Mutating an antibody Fv against a CdiI immunity protein domain

The target was a CdiI immunity protein domain-containing protein from Pseudomonadota.

Target sequence: MSNDRFDQELFQRIDEVLLYHWDPDGIARDPVEREHYASFVPEIFSALLDDADGQRVMEILLLLETEFLGLSPRPSHARRVADILVDWRAVLEHKYTGASSY

Starting Fv, with each chain numbered sequentially: VH: EVQLQQSGPVLVKPGASVKISCKASGYTFTSTDMHWVRQSNGKSLEWIGRISPKSGSTSYKHNFKDKASLTVDKSSSTAYMELHSLTSEDSAVYYCARWPLNYWGQGTTLTVSS VL: QAVVTQESALTTSPGETVTLTCRSSTGAITRFHSVNWVQEKPDHLFTGLIAGTSLRVPGVPARFSGSLIGDKAALTITGAQTEDEAIYFCALLDINTWVFGGGTKLTVL

Structure prediction before any mutation:
């Protein structure tokens, strides 16, 4: 895993977005449960780097909701969460363009 | 219920190309990536690459970028891997596996022999 | 690129708890890494056990659990069964590529 400041901050933002915006089990306020979503962050990070419009991210969220968590899919919600993440990637790309990637 | 059915074993000469198929059933084919992995005799598994059935986008491990080409046919729910310029070092069992690597095909044995 | 290392072989007995480990050459495996665990049984029968380091694949027996222990990822079988005799691979996500360990052959006597 890279120690690049872009990578570190993007991981942090993904972790927060999954917990506070996606949060399909409603566990955002329980400190013990916050680590539950950390297992998805690396896959979301990987998908977000490859995926200009967040489509892969949305598909990952829907699969996790249904196959791993046993929940009904929420496509519109997953789309909104993916959009937030794409926006964060763009913000952080601008913030760290060339400066920390060397 | 999820099944990945691969094409049968292949014996070819060095320099040939082959195309291995992986037909998916029991889930929505376009809902997740298909991954390809090989196992050489006496060696660990090697990840080759992945393809999104929805968009067709691909990623490859760097040493397979010129060796493998991944495609899909959405209408038949089938993923394909074409392997190029085969040598005896490419003899292995090749697997498709859907993300997150929880369901695997039965494997396709490739033998490259002069 | 990371080199992923596993024990080559472990022996256990029915009812015992056994832990298989997965280590990366590039540093500690943390909660921000993803490690999958896959079981290979005879005749190339592969099935996934754990995804995302700790998430049990639906249908996998509860005796299988994934975790982090120190700097390593771990697969723990609590109360091993004779049918658990198999080869176990870990796969580590390194940015956009997966790297497999060499596999651990588990013998259950």
């Amino acid at each position: 895993m890279s120690n690049d400041r872009f990578d570190q901050e993007l991981f942090q933002r993904i972790d927060e977005v999954l917990l506070y915006h996606w949060d399909p089990d409603g566990i955002a306020r329980d400190p013990v449960e916050r680590e539950h979503y950390a297992s998805f962050v690396p896959e979301i990070f990987s998908a977000l780097l490859d995926d200009a419009d967040g489509q892969r991210v949305m598909e990952i969220l829907l699969l996790l909701e249904t196959e791993f968590l046993g929940l009904s899919p929420r496509p519109s919600h997953a789309r909104r969460v993916a959009d937030i993440l794409v926006d964060w990637r763009a913000v952080l790309e601008h913030k760290y363009t060339g400066a920390s990637s060397y | 219920e999820v099944q990945l059915q691969q094409s049968g074993p292949v014996l070819v000469k060095p320099g040939a190309s082959v195309k291995i198929s992986c037909k998916a059933s029991g889930y929505t084919f376009t809902s997740t990536d298909m991954h390809w992995v090989r196992q050489s005799n006496g060696k660990s598994l090697e990840w080759i690459g992945r393809i999104s059935p929805k968009s067709g986008s691909t990623s490859y491990k760097h040493n397979f970028k010129d060796k493998a080409s991944l495609t899909v046919d959405k209408s038949s729910s089938t993923a394909y891997m074409e392997l190029h310029s085969l040598t005896s070092e490419d003899s292995a069992v090749y697997y498709c596996a859907r993300w997150p690597l929880n369901y695997w095909g039965q494997g396709t044995t490739l033998t490259v022999s002069s | 690129q990371a080199v992923v290392t596993q024990e080559s072989a472990l022996t256990t007995s029915p009812g015992e708890t056994v832990t298989l480990t997965c280590r990366s050459s590039t540093g500690a495996i943390t909660r921000f890494h993803s490690v999958n665990w896959v079981q290979e049984k005879p005749d190339h029968l592969f099935t996934g056990l754990i995804a995302g380091t700790s998430l049990r694949v639906p249908g996998v027996p509860a005796r299988f659990s994934g975790s982090l222990i120190g700097d390593k990822a771990a697969l723990t079988i609590t109360g091993a069964q004779t049918e658990d005799e198999a080869i176990y691979f870990c796969a580590l996500l390194d940015i956009n590529t997966w790297v497999f360990g060499g596999g651990t052959k588990l013998t259950v006597l």

All structures and effects described here, whether positive, negative or neutral, were computed rather than measured.

Trial 1 made heavy D33G in CDR-H1, where Asp33 formed a salt bridge with target Arg56. The predicted effect was neutral, and the starting design was kept. Glycine made no stable contact, but hydrogen bonds appeared from heavy Ser52 to target Glu59 and from light Ser54 to target Ser39, which may have offset the loss.

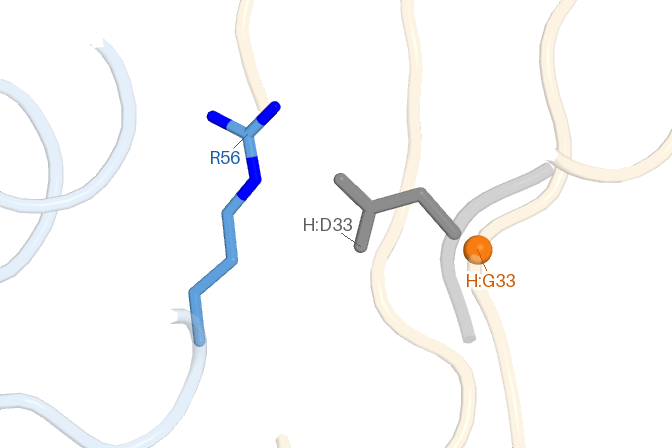
Heavy D33G, with the old residue in gray, the new one in orange and target Arg56 in blue. Here and below, any dashes link polar atoms that lie close in one sampled model; some don't hold up in repeat predictions, and the text doesn't count them.

Trial 2 tested heavy R98A, replacing a CDR-H3 arginine that paired with target Glu67. This had a negative predicted effect. Alanine held no steady contact and the Fv shifted, gaining contacts with target Glu59 while heavy Trp99 lost target Ile60. The salt bridge probably helped to position the loop.

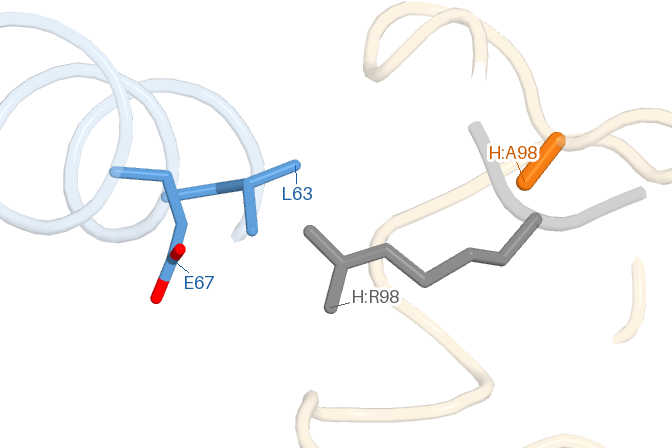
Heavy R98A with target Leu63 and Glu67.

Trial 3 replaced the same partner of target Glu67 with a polar residue, through heavy R98N. The predicted effect was again negative. Asn98 found no lasting partner, and although heavy Pro100 and Leu101 settled against target Leu63, heavy Trp99 lost its packing on target Glu43. Both substitutions suggested that arginine's reach and charge mattered here.

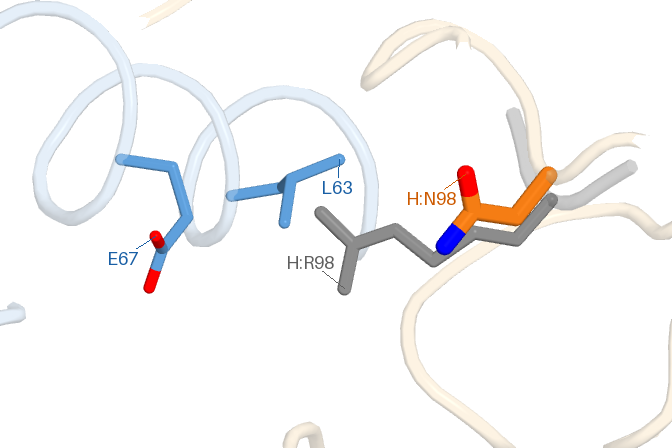
Heavy R98N with target Leu63 and Glu67.

Trial 4 combined light F32H and light I95G. Phe32 in CDR-L1 lay against target Phe11, Asp15 and Val41, while Ile95 in CDR-L3 hydrogen-bonded through its backbone to target Ser46. The prediction was essentially unchanged, and neither mutation was kept. Histidine retained only target Phe11, and glycine preserved the backbone bond, which needs no side chain.

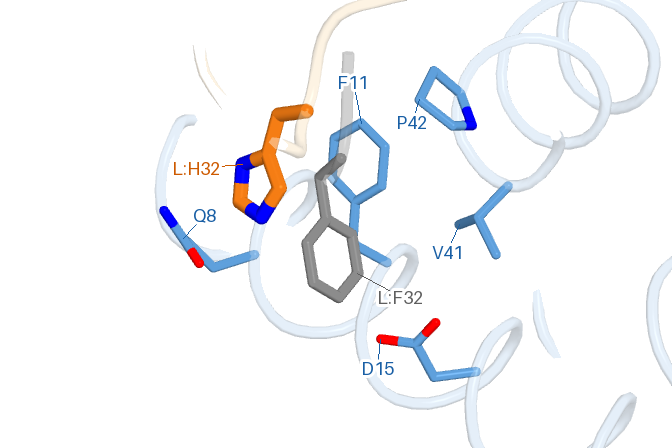
Light F32H with target Gln8, Phe11, Asp15, Val41 and Pro42.

Trial 5 paired heavy T32F in CDR-H1 with heavy P100N in CDR-H3. Thr32 had touched target Leu63, and Pro100 target Phe68. The predicted effect was strongly negative, and the complex could not be modelled reliably. Phenylalanine may have been too bulky, or the loop may have needed proline's rigid, nonpolar ring, but the two could not be separated.

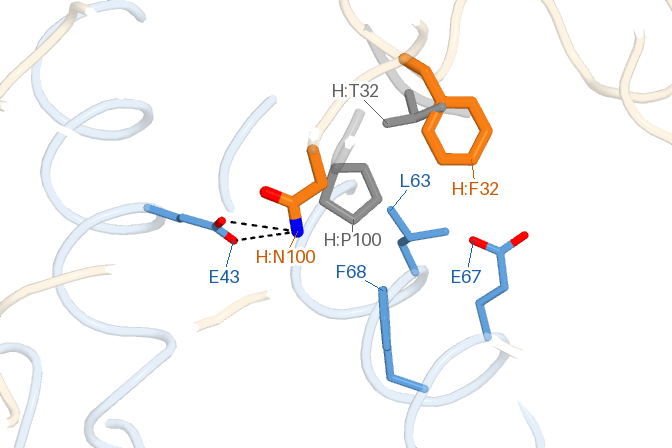
Heavy T32F and P100N with target Glu43, Leu63, Glu67 and Phe68.

Trial 6 introduced light S54F at a CDR-L2 serine that only grazed target Ser39. The predicted effect was neutral, so serine stayed. Phenylalanine rested against that same target residue, whose small polar side chain probably offered the ring little to bury.

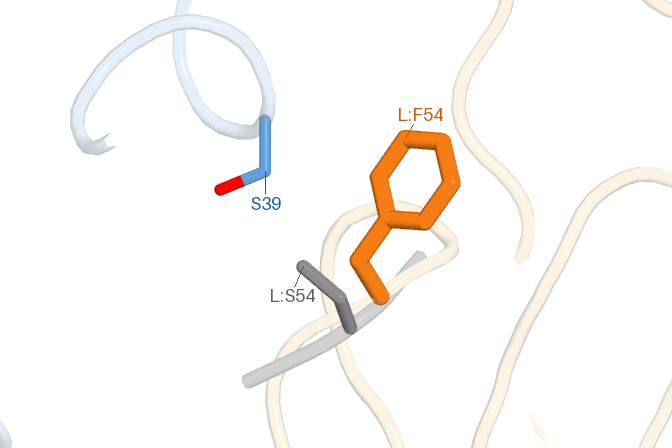
Light S54F with target Ser39.

Trial 7 made light T26Y in CDR-L1, where threonine had no consistent contact with the target. It made no appreciable difference to the prediction and was dropped. Tyrosine found no partner either, as expected for a position outside the interface.

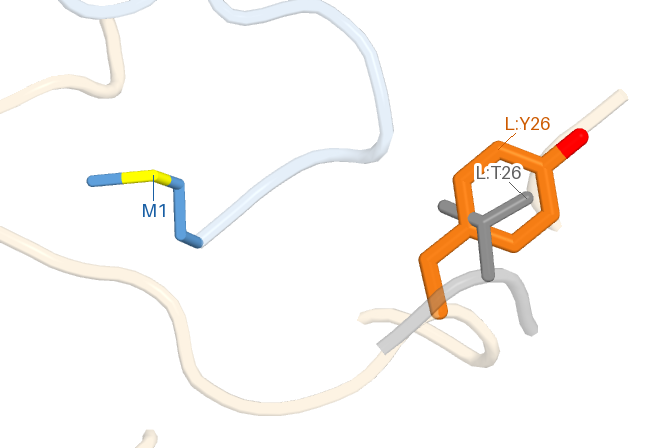
Light T26Y with target Met1.

Trial 8 brought together heavy K54G and light F32Y. Lys54 in CDR-H2 had leaned on target Gln55, and Phe32 on target Phe11, Asp15 and Val41. The predicted effect was positive, making this the best design so far. Gly54 merely brushed target Glu59, and Tyr32 kept only target Phe11. These contacts did not explain the gain, and neither mutation was tested alone.

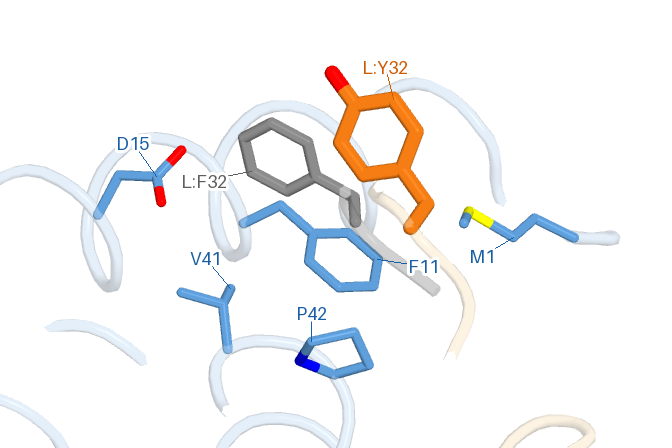
Light F32Y with target Met1, Phe11, Asp15, Val41 and Pro42.

Trial 9 added light L55I in CDR-L2, where leucine sat against target Phe40 and Phe68. With a positive predicted effect, it joined heavy K54G and light F32Y in the best design so far. Isoleucine kept both aromatic partners and also reached target Glu35, His36 and Ser39. Branching closer to the backbone apparently let an equally large side chain fit more of this surface.

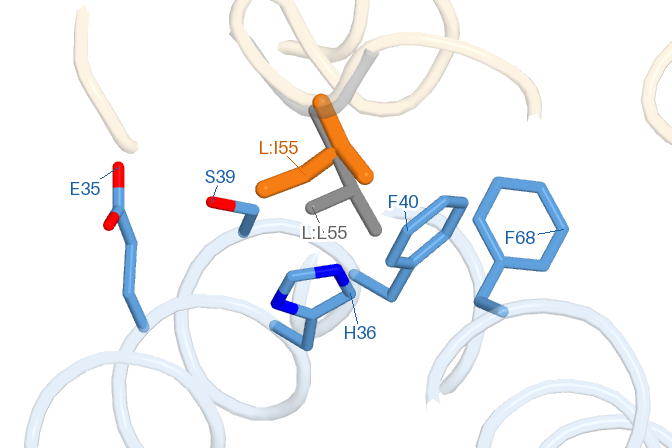
Light L55I with target Glu35, His36, Ser39, Phe40 and Phe68.

Trial 10 tested heavy R50D with light Y32L. Arg50 in CDR-H2 formed a salt bridge with target Asp50 and lay against target Arg56 despite their like charges, while Tyr32 touched target Phe11. The predicted effect was strongly negative, with no dependable binding pose. Placing an acid near target Asp50 or removing the aromatic partner of target Phe11 could each have contributed.

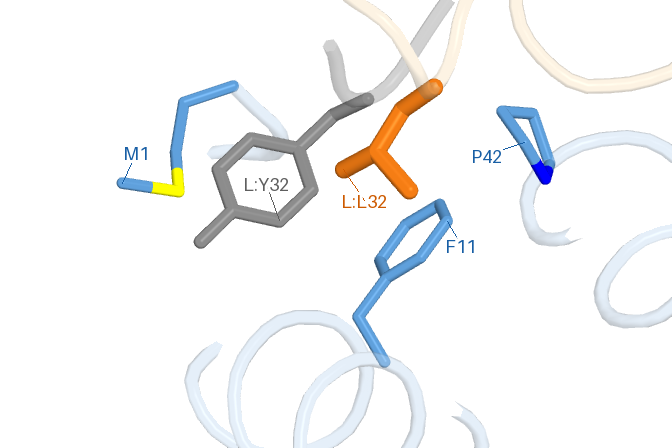
Light Y32L, laid onto the earlier design's pose, with target Met1, Phe11 and Pro42.

Trial 11 combined heavy R50K and heavy P100N, changing the arginine beside target Asp50 and Arg56 and the proline on target Phe68. A large negative effect was predicted. Lysine kept the salt bridge but no longer packed against target Arg56, and asparagine only skimmed target Glu43 and Phe68. Heavy Trp99 also lost its contact with target Phe40 and its hydrogen bond to Glu43. Both trials containing P100N fared badly, hinting that proline organized CDR-H3, though neither isolated it.

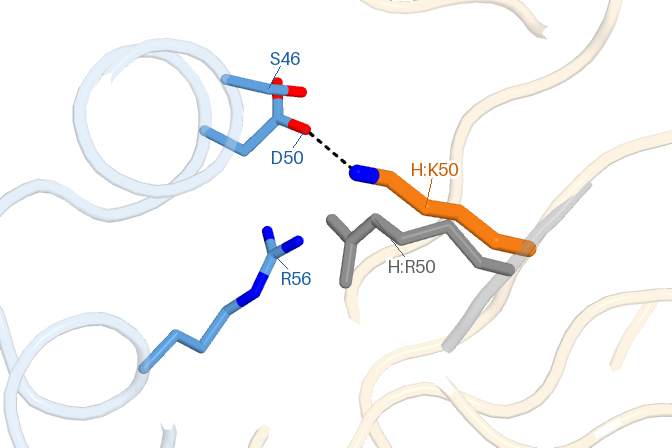
Heavy R50K with target Ser46, Asp50 and Arg56.

Trial 12 made light I55L and light I95G. Ile55 covered target Glu35, His36, Ser39, Phe40 and Phe68, and the Ile95 backbone bonded to target Ser46. The predicted effect came out strongly negative. Leucine retreated to the two phenylalanines, while glycine kept the backbone bond. Undoing trial 9 probably explained part of the drop. Glycine may also have loosened CDR-L3, although it had been tolerated in trial 4.

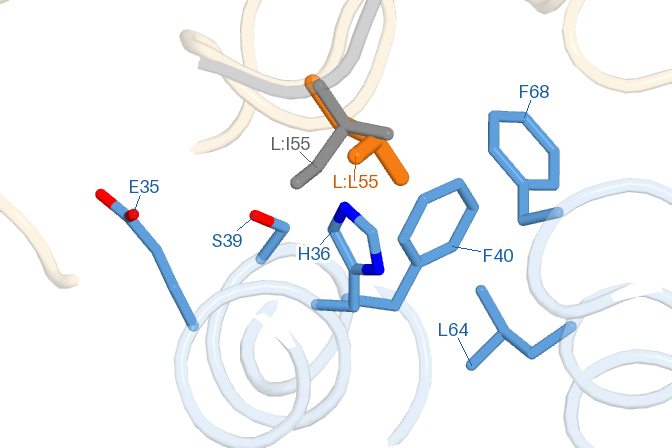
Light I55L with target Glu35, His36, Ser39, Phe40, Leu64 and Phe68.

Trial 13 paired heavy W99H with light I55L. Trp99 in CDR-H3 packed against target Phe40, Glu43, Ile60 and Leu63 and hydrogen-bonded to Glu43, while Ile55 covered the patch just described. Here too the predicted effect was strongly negative. Histidine kept only the hydrogen bond, leucine lost target Glu35 and His36, and light Ser34 let go of target Glu43. The smaller ring could apparently replace tryptophan as a donor but could not supply its broad nonpolar face.

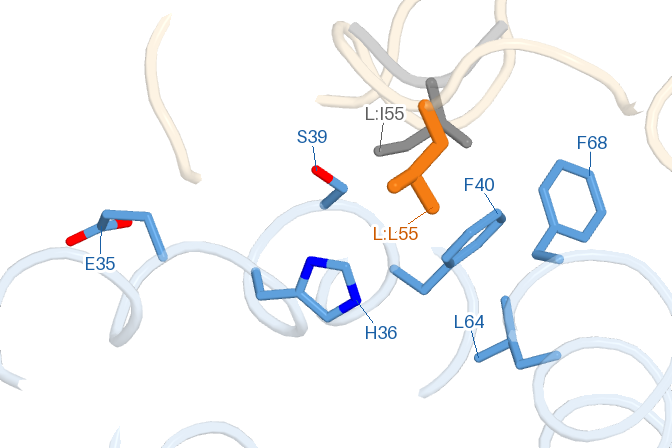
Light I55L with target Glu35, His36, Ser39, Phe40, Leu64 and Phe68.

Trial 14 introduced heavy R50W and light A51E. Arg50 had engaged target Asp50 and Arg56, and Ala51, a framework residue, touched target Phe40. The pair had a large negative predicted effect and gave no trustworthy pose. Tryptophan cannot form the salt bridge, and glutamate is costly to bury beside a phenylalanine, so either could have been responsible.

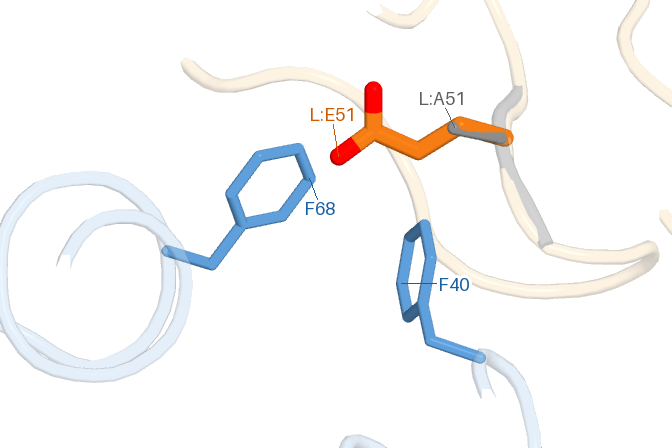
Light A51E, laid onto the earlier design's pose, with target Phe40 and Phe68.

Trial 15 made light G52S in CDR-L2, where glycine was in faint contact with target Ser39, Phe40 and Glu43. The predicted effect was strongly negative. Serine packed against target Ser39 and hydrogen-bonded to Glu43, but heavy Trp99 and light Ala51 both lost target Phe40, and light Ser34 stopped packing on target Glu43. Even a small side chain seemed to crowd this spot, costing more than the new bond returned.

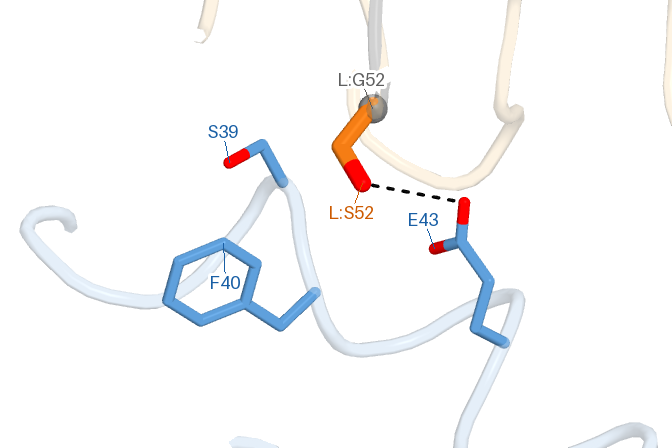
Light G52S with target Ser39, Phe40 and Glu43.

Trial 16 combined heavy W99H and light G52D, replacing the tryptophan on target Phe40, Glu43, Ile60 and Leu63 and the glycine near target Ser39, Phe40 and Glu43. A negative effect was predicted. Histidine again kept only its hydrogen bond, while aspartate pressed against target Phe40 and the like-charged Glu43. Lost packing and repulsion were plausible causes, though the contacts did not explain why the drop was smaller than with G52S alone.

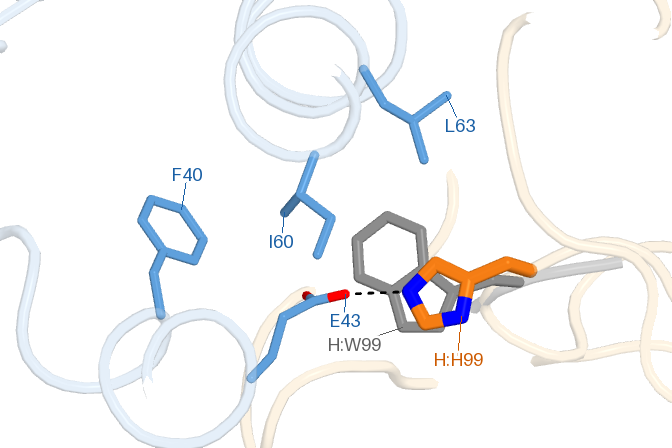
Heavy W99H with target Phe40, Glu43, Ile60 and Leu63.

Trial 17 tested light S34N with light I55L. Ser34 in CDR-L1 touched and hydrogen-bonded to target Glu43, and Ile55 spanned target Glu35, His36, Ser39, Phe40 and Phe68. The predicted effect was positive, and both mutations entered the best design so far. Asn34 hydrogen-bonded to target Glu43 and Ser46, while Leu55 held target Ser39, Phe40 and Phe68. Heavy Trp99 traded target Phe40 for Phe68, and light Arg31 traded its salt bridge with target Asp15 for packing on Phe11. Since I55L alone would only have undone trial 9, the gain most likely came from asparagine, whose longer amide side chain could bridge two polar partners.

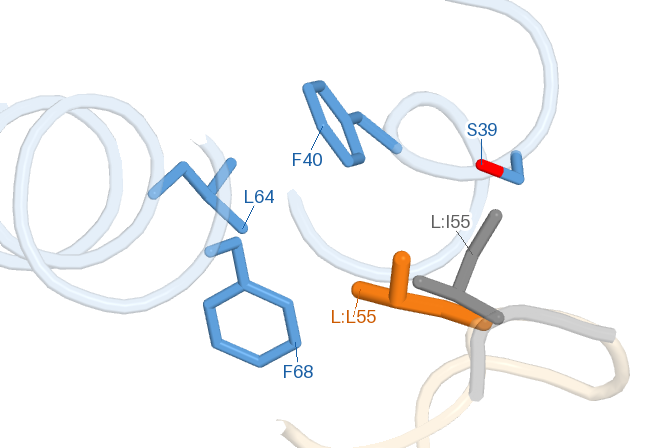
Light I55L, with the old binder laid onto the new pose, beside target Ser39, Phe40, Leu64 and Phe68.

Trial 18 made heavy S31V and light Y32W. Ser31 in CDR-H1 just reached target Glu59 and Leu63, while Tyr32 now nestled against target Asp7, Gln8, Phe11 and Phe45. The predicted effect was large and negative. Valine remained as marginal as serine, and tryptophan kept the other contacts but lost target Phe45. The larger ring may have fitted poorly, although a cost from valine could not be excluded.

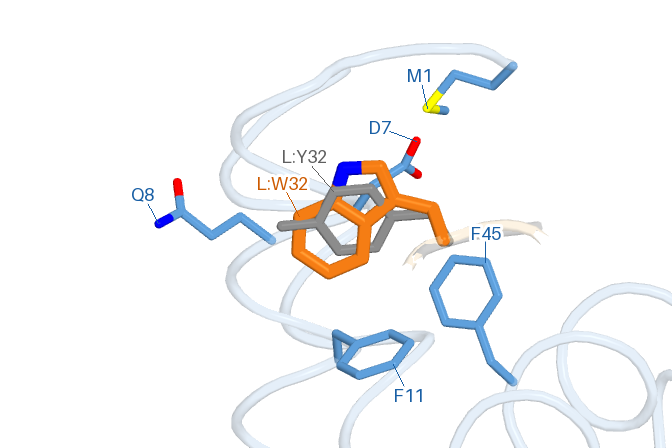
Light Y32W with target Met1, Asp7, Gln8, Phe11 and Phe45.

The best design overall came from trial 17 and carried heavy K54G, light F32Y and light S34N, with light position 55 back at its original leucine. Their combined predicted effect relative to the start was strongly positive, and the interface was modelled with confidence.

Final sequence: VH: EVQLQQSGPVLVKPGASVKISCKASGYTFTSTDMHWVRQSNGKSLEWIGRISPGSGSTSYKHNFKDKASLTVDKSSSTAYMELHSLTSEDSAVYYCARWPLNYWGQGTTLTVSS VL: QAVVTQESALTTSPGETVTLTCRSSTGAITRYHNVNWVQEKPDHLFTGLIAGTSLRVPGVPARFSGSLIGDKAALTITGAQTEDEAIYFCALLDINTWVFGGGTKLTVL

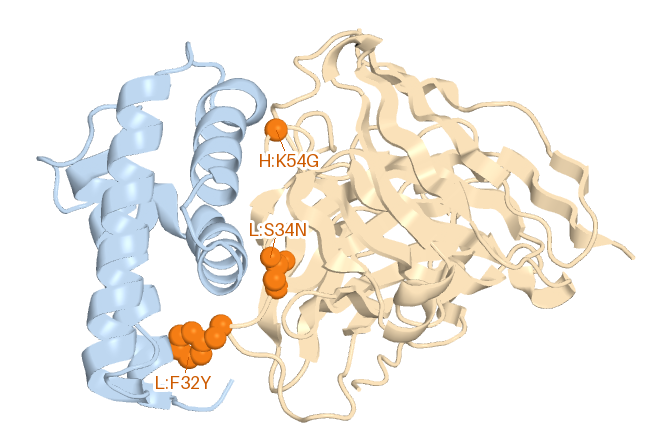
The whole final complex, with the target in pale blue, the binder in pale orange and side chains that differ from the start as orange spheres.

Overall, the predictions favored a binder that covered the nonpolar surface of the target's helices while satisfying the polar groups beside it. On the heavy chain, that meant a large aromatic at Trp99, packing on target Ile60, Leu63 and Phe68 and bonding to Glu43, flanked by a long cation at Arg98 for target Glu67 and probably a rigid Pro100. Heavy Arg50 also appeared worth keeping, although it was only changed alongside other residues. On the light chain, they favored an amide at position 34 bridging target Glu43 and Ser46, a single aromatic ring at 32 against target Phe11, and a branched aliphatic residue at 55 over target Phe40 and Phe68.

The predictions disfavored short, neutral replacements for heavy Arg98 and adding a side chain at light Gly52. With less certainty, because the mutations came in pairs, they also disfavored shrinking heavy Trp99, enlarging position 32 on either chain, and placing acids near target Phe40, Glu43 or Asp50. Extra aromatic bulk at peripheral light positions 26 and 54 brought no predicted benefit.